Shaping a nanobody against a DUF5659 domain protein

A glycine at the end of a helix, with no side chain to cover its backbone, marks this site on a DUF5659 domain-containing protein from a marine sediment metagenome. The binder is a nanobody (VHH), numbered sequentially along its chain. All structures and outcomes here are model predictions, and none has been checked by experiment.

Target sequence: MYKTSDTALAAFLVTQGFPLDAIDYANPRYEFIFSDGNLDVDKIKEAATNYLIGEARVDPAVYNRVLRKLTKIVRVQGRWEQ

Starting nanobody: QVQLAESGGGLVQPGGSLRLSCSASGGTDGIQRLGWYRQAPGKQRELVASIYVNLGGYTNYADSVKGRFTISRDNVEKRVYLEMNNLKPEDTAVYYCNAYVFLVHYWGQGTQVTVSS

The two are predicted to dock like this:
């Protein structure tokens, strides 16, 4: 599985089509979990690396909408499928 | 919202083959990933195969089906397929088509696949 506390990175991964499996609120800082429920973790890591080195590309309106939704979800420690 | 309809399930002997098909309609523009899940009686639903609309058409498979199953899609007709070869009794399950659209999963009604002598 792949985990990150970086909400901006998590929003990028969701925008790329990687399903968000869960958000773990038990730590001092929440973690977004992209599970390996048959997902190739290497492909997720590749996408994350491209984001971190400035080679990622997205539609800015779509990305911003995803980022705002994830931020709202973590603020209320909620679910996102509703 | 996306509507999904599966077809191609049935009864087949061990070692046989089936081809599942799924058509997507409605708001299909935002689909990011298509896939097949399955659920056997008394078991949890599991991902069988997925295919990404982007990422160069990247595909992913459960270890239990690698080398036997192939996922593909037809973007023009908005269909996704699962070619299942060398079927085994443990492949017996209801197979569900899935579409992923920005945090939301959409599901078909399911199609039964039974592998038995």
């Amino acid at each position: 599985m792949y985990k990150t506390s970086d909400t901006a990175l998590a929003a990028f991964l969701v925008t790329q089509g990687f399903p968000l499996d869960a958000i773990d609120y038990a730590n001092p800082r929440y973690e977004f979990i992209f599970s390996d429920g048959n997902l190739d973790v290497d492909k997720i890591k590749e996408a994350a690396t491209n984001y971190l080195i400035g080679e990622a590309r997205v539609d800015p309106a779509v990305y911003n909408r995803v980022l705002r939704k994830l931020t709202k979800i973590v603020r209320v420690q909620g679910r996102w499928e509703q | 919202q996306v509507q999904l309809a599966e077809s191609g399930g049935g009864l087949v002997q061990p070692g046989g083959s089936l081809r599942l098909s799924c058509s997507a309609s409605g708001g299909t523009d935002g689909i990011q990933r298509l896939g097949w899940y399955r659920q056997a009686p008394g078991k949890q639903r599991e991902l069988v195969a997925s295919i990404y609309v982007n990422l160069g058409g990247y595909t992913n498979y459960a270890d239990s089906v690698k080398g036997r199953f192939t996922i593909s899609r037809d973007n023009v007709e908005k269909r996704v397929y699962l070619e299942m070869n060398n079927l085994k009794p443990e492949d017996t399950a209801v197979y569900y088509c899935n579409a992923y659209v920005f945090l939301v999963h959409y599901w078909g009604q399911g199609t039964q696949v039974t592998v038995s002598s």

That glycine, G17, begins a target loop that continues through F18, P19 and L20. Around it lie helical residues, including V14 to Q16, K43, V62, R65, V66, K69 and L70, and another loop carrying N38 to D40. Every change is made in the nanobody, and each variant is compared with the current lead, initially the starting design.

Variant 1. Problem: What does R33Y+Y58I, in CDR1 and CDR2, do to the starting design? Solution: The modelled interface deteriorates sharply. In the lead, R33 rests on the target's P19 and Y58 on its K43. The variant has no reliable placement, so its contacts cannot be read and neither change can be singled out. The starting design stays.

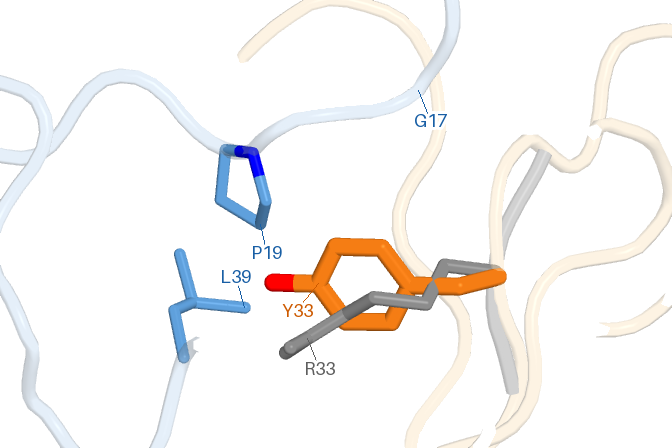
R33Y laid onto the earlier pose near G17, P19 and L39, with the old side chain gray, the new one orange and target residues blue. Dashes in these pictures mark polar contacts in a single prediction; the discussion ignores those that don't recur across predictions.

Variant 2. Problem: How does Q32G+Y58W fare in the same two loops? Solution: The modelled interface improves, and both changes enter the current lead. Q32 hydrogen-bonds to the target backbone at V14 and T15, whereas glycine only grazes T15 to G17. W58 keeps the contact with K43 using a broader ring. The binder's R33 now reaches G17, Y100 reaches V14, and N54 bonds to the T15 backbone. Removing the glutamine may let neighbours settle closer, though the credit belongs to the pair.

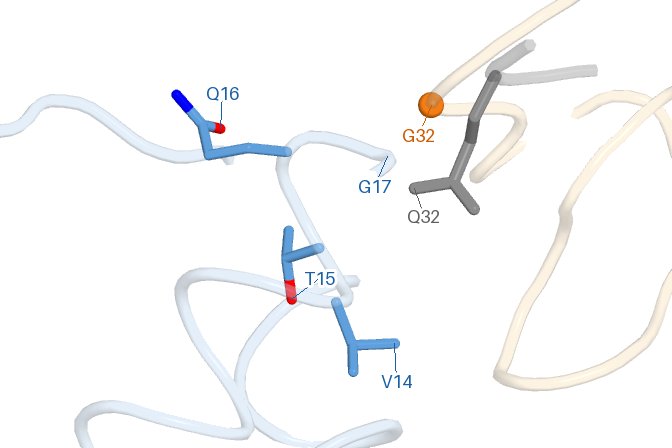
Q32G beside target residues V14, T15, Q16 and G17.

Variant 3. Problem: What follows from R33L alone, which trades a charge for a hydrophobic branch? Solution: The modelled interaction gets weaker. Leucine touches the target's G17 and P19 just as arginine does, but N54 loses its bond to T15, and framework residues L47 and N60 leave the target's L39. Arginine may help position the wider interface, so R33 stays.

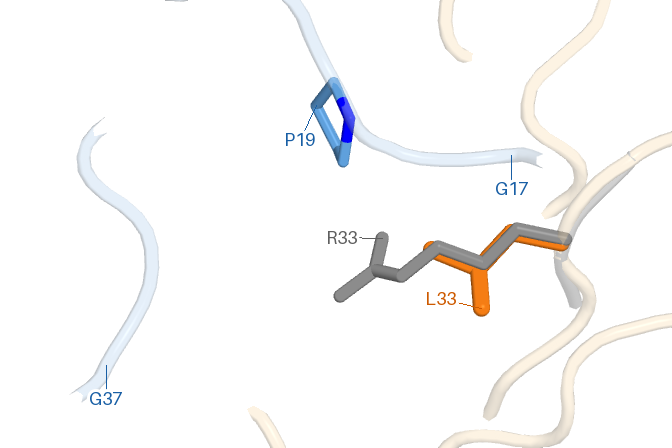
R33L with target residues G17, P19 and G37.

Variant 4. Problem: What is the effect of G32L+L55S, enlarging a CDR1 residue and shrinking one in CDR2? Solution: The pair is predicted to be deleterious and is dropped. L32 reaches the target's V14, and S55 exchanges leucine's contacts with F18 and K43 for a hydrogen bond to the Q16 backbone. F102 gains packing against K69, but Y100 leaves G17 and the framework leaves L39. The new contacts apparently do not repay the lost ones.

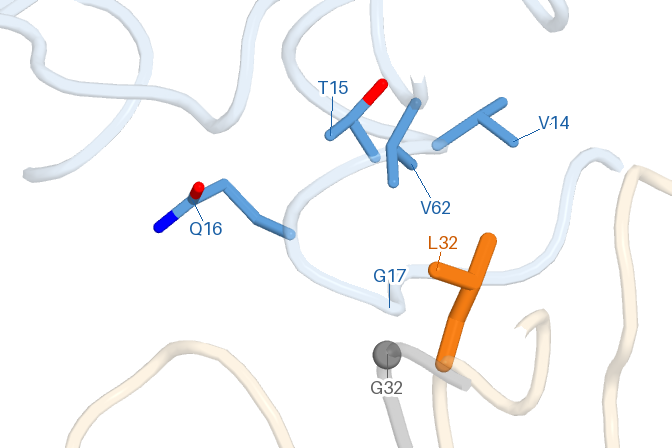
G32L among target residues V14 to G17 and V62.

Variant 5. Problem: How does the model respond to Y100R in CDR3? Solution: The modelled interface deteriorates greatly, and the lead is unchanged. Y100 lies across the target's V14, G17, F18 and P19 and hydrogen-bonds to the L20 backbone. With arginine, no trustworthy pose emerges. A flexible, charged chain is probably a poor substitute for a flat ring on this largely nonpolar patch.

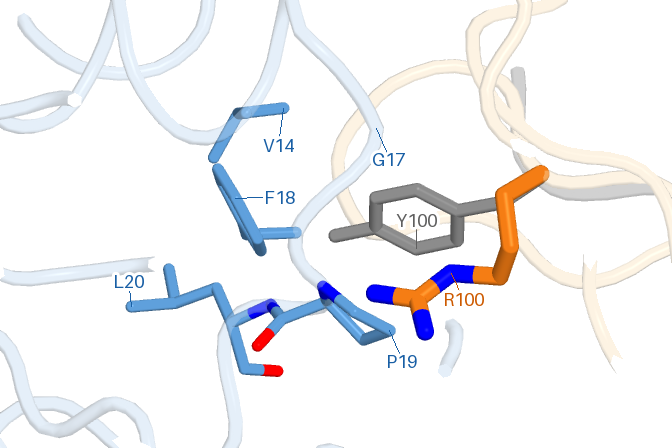
Y100R superimposed on the earlier pose, with target residues V14 and G17 to L20.

Variant 6. Problem: What happens when F102E puts an acid in place of a CDR3 aromatic ring? Solution: The modelled interaction gets stronger, making this the current lead. F102 lies against the target's V62, R65 and V66, with a backbone hydrogen bond to K69. Glutamate keeps that packing and forms salt bridges with R65 and K69, so matching the helix's positive charge is the likely gain. The binder's D29 also pairs with R65, and N54 moves its bond from T15 to Q16, although L47 and N60 leave L39.

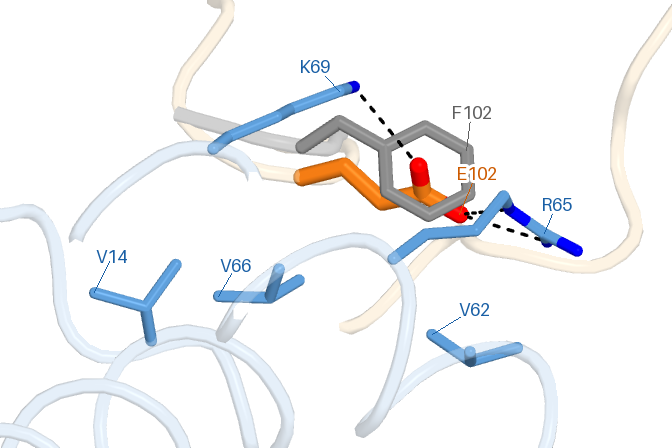
F102E facing target residues V62, R65, V66 and K69.

Variant 7. Problem: Where does W58Y+L103I, two conservative changes, leave the design? Solution: The combination is predicted to be neutral and is not kept. W58 lies against the target's D40 and K43; tyrosine retains K43 and hydrogen-bonds to D40. L103 nestles among V14, L20, K69 and L70, while isoleucine keeps only K69, and E102 slips off V62. A gain might offset a loss, or both changes might matter little.

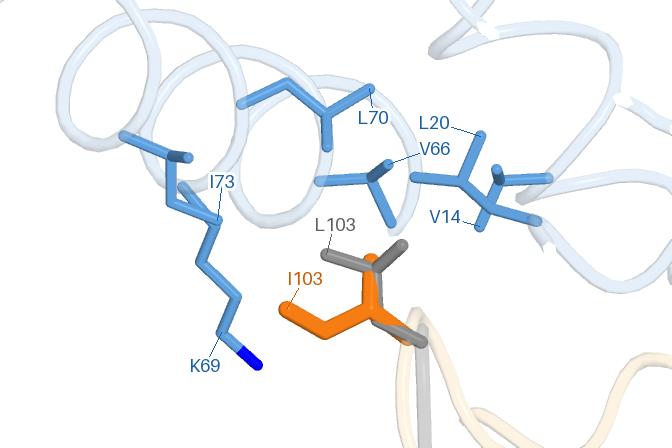
L103I near target residues V14, L20, K69 and L70.

Variant 8. Problem: What comes of Y100H, which offers a smaller, more polar ring? Solution: The modelled interaction becomes much weaker, so tyrosine stays. Histidine touches the target's G17 and P19 and bonds to the G17 backbone, but gives up V14, F18 and the bond to L20. The binder's L103 also loses L20. The smaller ring seems unable to span the patch.

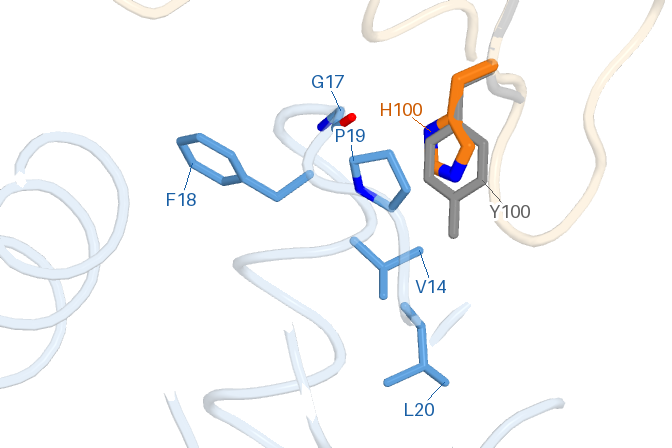
Y100H against target residues V14 and G17 to L20.

Variant 9. Problem: How does N54H+Y100F, in CDR2 and CDR3, compare with the current lead? Solution: The modelled interface deteriorates, and neither change is kept. Phenylalanine covers the same target residues as tyrosine but has no hydroxyl to bond with the L20 backbone. H54 leans on Q16 without asparagine's hydrogen bond. N60 regains L39, while D29 parts from R65. The missing hydrogen bonds are a plausible cause, but their shares cannot be separated.

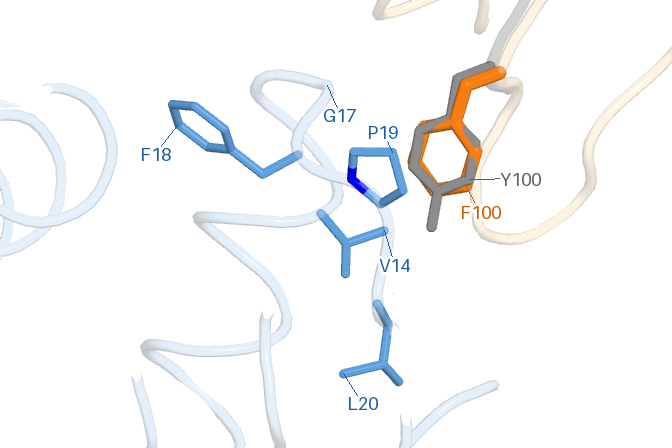
Y100F with target residues V14 and G17 to L20.

Variant 10. Problem: What does adding a CDR1 side chain through G30L do? Solution: The predicted effect is neutral, and the lead stands. Glycine skims the target's V62, and leucine does little more than brush V62 and R65. D29 loses its salt bridge, and N54 shifts its bond from Q16 to the T15 backbone. Position 30 appears too peripheral for extra bulk to count.

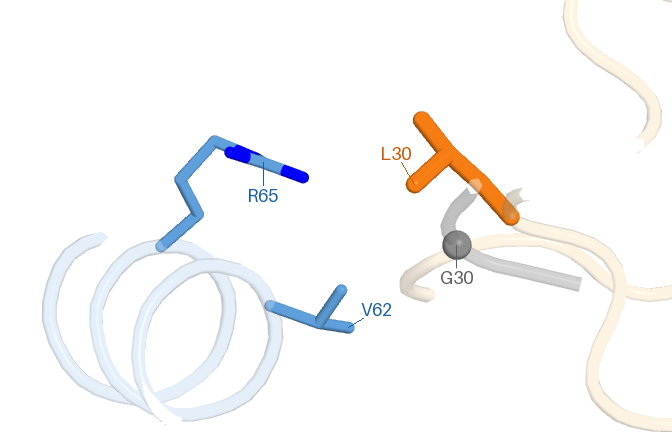
G30L near target residues V62 and R65.

Variant 11. Problem: How does R33Y behave on its own in the current lead? Solution: The modelled interaction weakens, so arginine is retained. Tyrosine meets the same target residues, G17 and P19, while N54 rearranges its hydrogen bonds around T15 and Q16. These contacts do not explain the decline. As with leucine, arginine's charge or flexible reach may be what is missing.

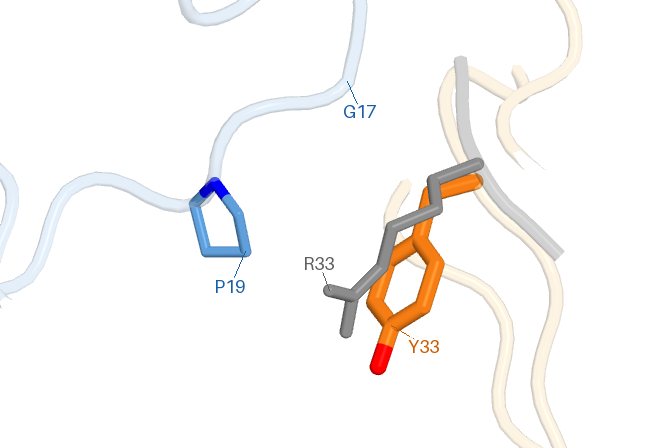
R33Y beside target residues G17 and P19.

Variant 12. Problem: What does Y100R do now that the lead carries E102? Solution: It is predicted to be strongly deleterious and is discarded. Tyrosine's coverage of the target's V14 and G17 to P19, and its bond to L20, again give way to a complex that cannot be placed with confidence. The salt bridges from E102 apparently cannot make up for losing this ring.

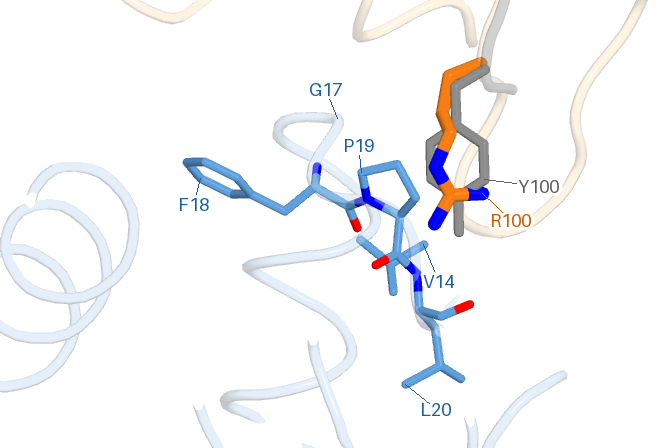
Y100R overlaid on the earlier pose, with target residues V14 and G17 to L20.

Variant 13. Problem: And how does G32L+L55S fare alongside E102? Solution: The modelled interface deteriorates, leaving the lead as it is. L32 now rests on the target's T15, while S55 only grazes Q16, where leucine covers Q16, F18 and K43. The framework regains L39, but the D29 salt bridge, the N54 bond to Q16 and the Y100 contact with F18 disappear. Bulk at 32, lost coverage at 55, or both could be responsible.

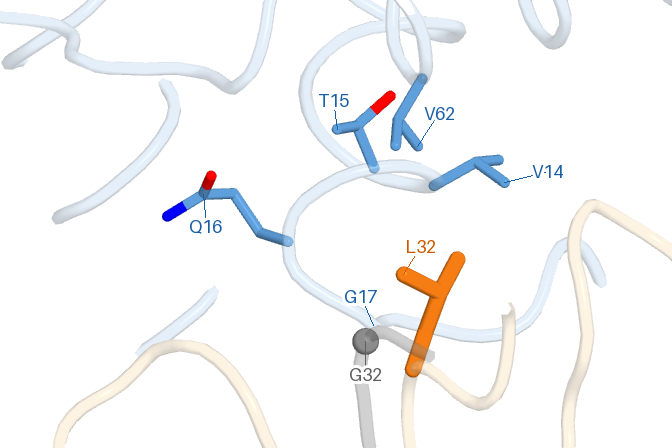
G32L alongside target residues V14 to G17 and V62.

Variant 14. Problem: What results from changing two CDR3 residues with Y100I+L103R? Solution: The modelled interaction gets far weaker, and the pair is set aside. No dependable pose is found. Isoleucine lacks the ring and hydroxyl that Y100 presents to the target loop, and arginine would bring a positive charge among V14, L20 and L70, next to K69. Either could plausibly disrupt the fit.

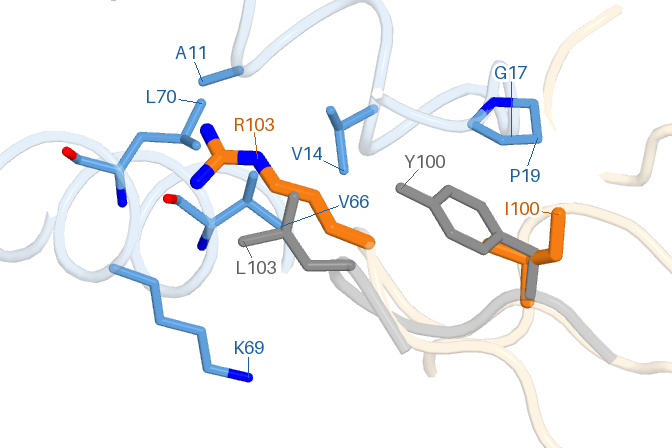
Y100I+L103R laid onto the earlier pose, with target residues including V14, G17, P19, K69 and L70.

Variant 15. Problem: What is the effect of introducing rings with R33H+L103Y? Solution: Together they are predicted to be deleterious, and neither is adopted. H33 keeps the target's P19 and bonds to the G17 backbone. Y103 retains V14, K69 and L70 but trades L20 for I73. Y100 gains a bond to the F18 backbone, while H105 leaves P19. Since other replacements of R33 lose ground on their own, the decline need not come from Y103.

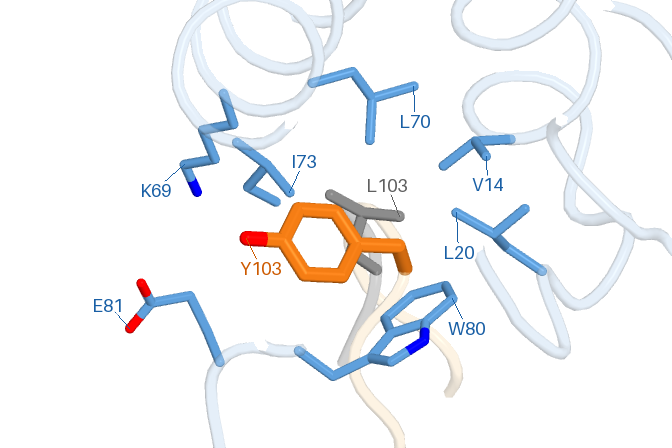
L103Y among target residues V14, L20, K69, L70 and I73.

Variant 16. Problem: What difference does lengthening a CDR1 acid with D29E make? Solution: The modelled interface is essentially unchanged, and D29 stays. Aspartate forms a salt bridge with the target's R65, whereas glutamate finds no stable partner. As variant 10 also suggests, this bridge seems dispensable, perhaps because E102 already engages R65.

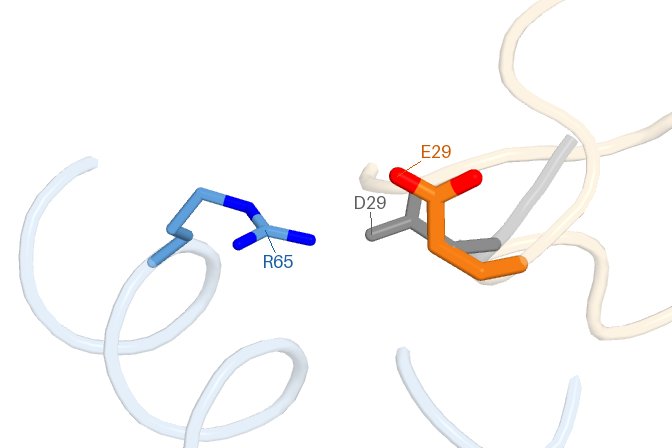
D29E and target residue R65.

Variant 17. Problem: How does Y52V+W58Y, within CDR2, turn out? Solution: The modelled interaction gets weaker, and the lead is retained. Y52 lies against the target's G17 and F18, but valine merely brushes Q16. Y58 keeps tryptophan's contacts with D40 and K43, while L55 loses K43. W58Y is part of a neutral pair in variant 7, which casts suspicion on Y52V without isolating it.

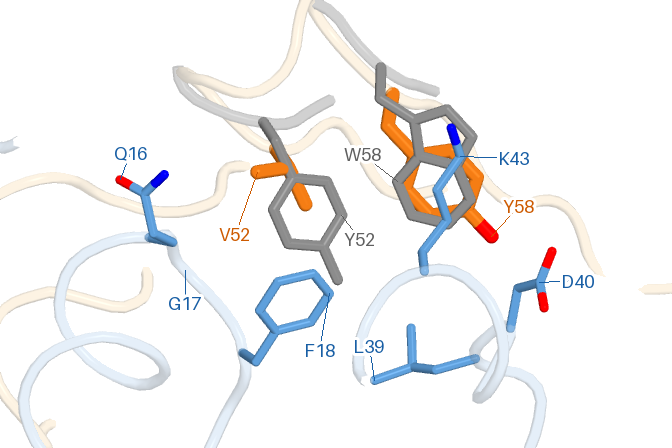
Y52V+W58Y with target residues Q16 to F18, L39, D40 and K43.

The best design overall is variant 6, carrying Q32G+Y58W+F102E. Its modelled interface is greatly improved over the start and is predicted with confidence.

Final nanobody: QVQLAESGGGLVQPGGSLRLSCSASGGTDGIGRLGWYRQAPGKQRELVASIYVNLGGWTNYADSVKGRFTISRDNVEKRVYLEMNNLKPEDTAVYYCNAYVELVHYWGQGTQVTVSS

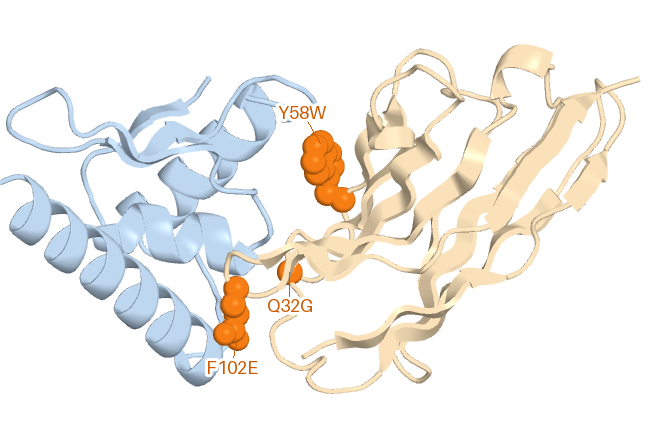
The whole final complex, with the target pale blue, the binder pale orange and the side chains that differ from the start as orange spheres.

What does this target want from a binder? Above all, the predictions favor tyrosine at binder position 100, its ring spread over the target's V14 and G17 to P19 and its hydroxyl within reach of the L20 backbone. They favor glutamate at 102, facing R65 and K69, and arginine at 33, over G17 and P19. L103 fills the nonpolar patch by V14, L20 and L70, although isoleucine is tolerated when paired with W58Y.

On evidence from paired changes only, the predictions also favor glycine at 32, an aromatic residue at 58 against D40 and K43, Y52 and L55 against F18, and N54 bonding to Q16. The changes tried at 29 and 30 make little difference. The models argue against a charged or smaller residue at 100, against leucine or tyrosine at 33, and against trading broad side-chain coverage of the target loop for an isolated new hydrogen bond.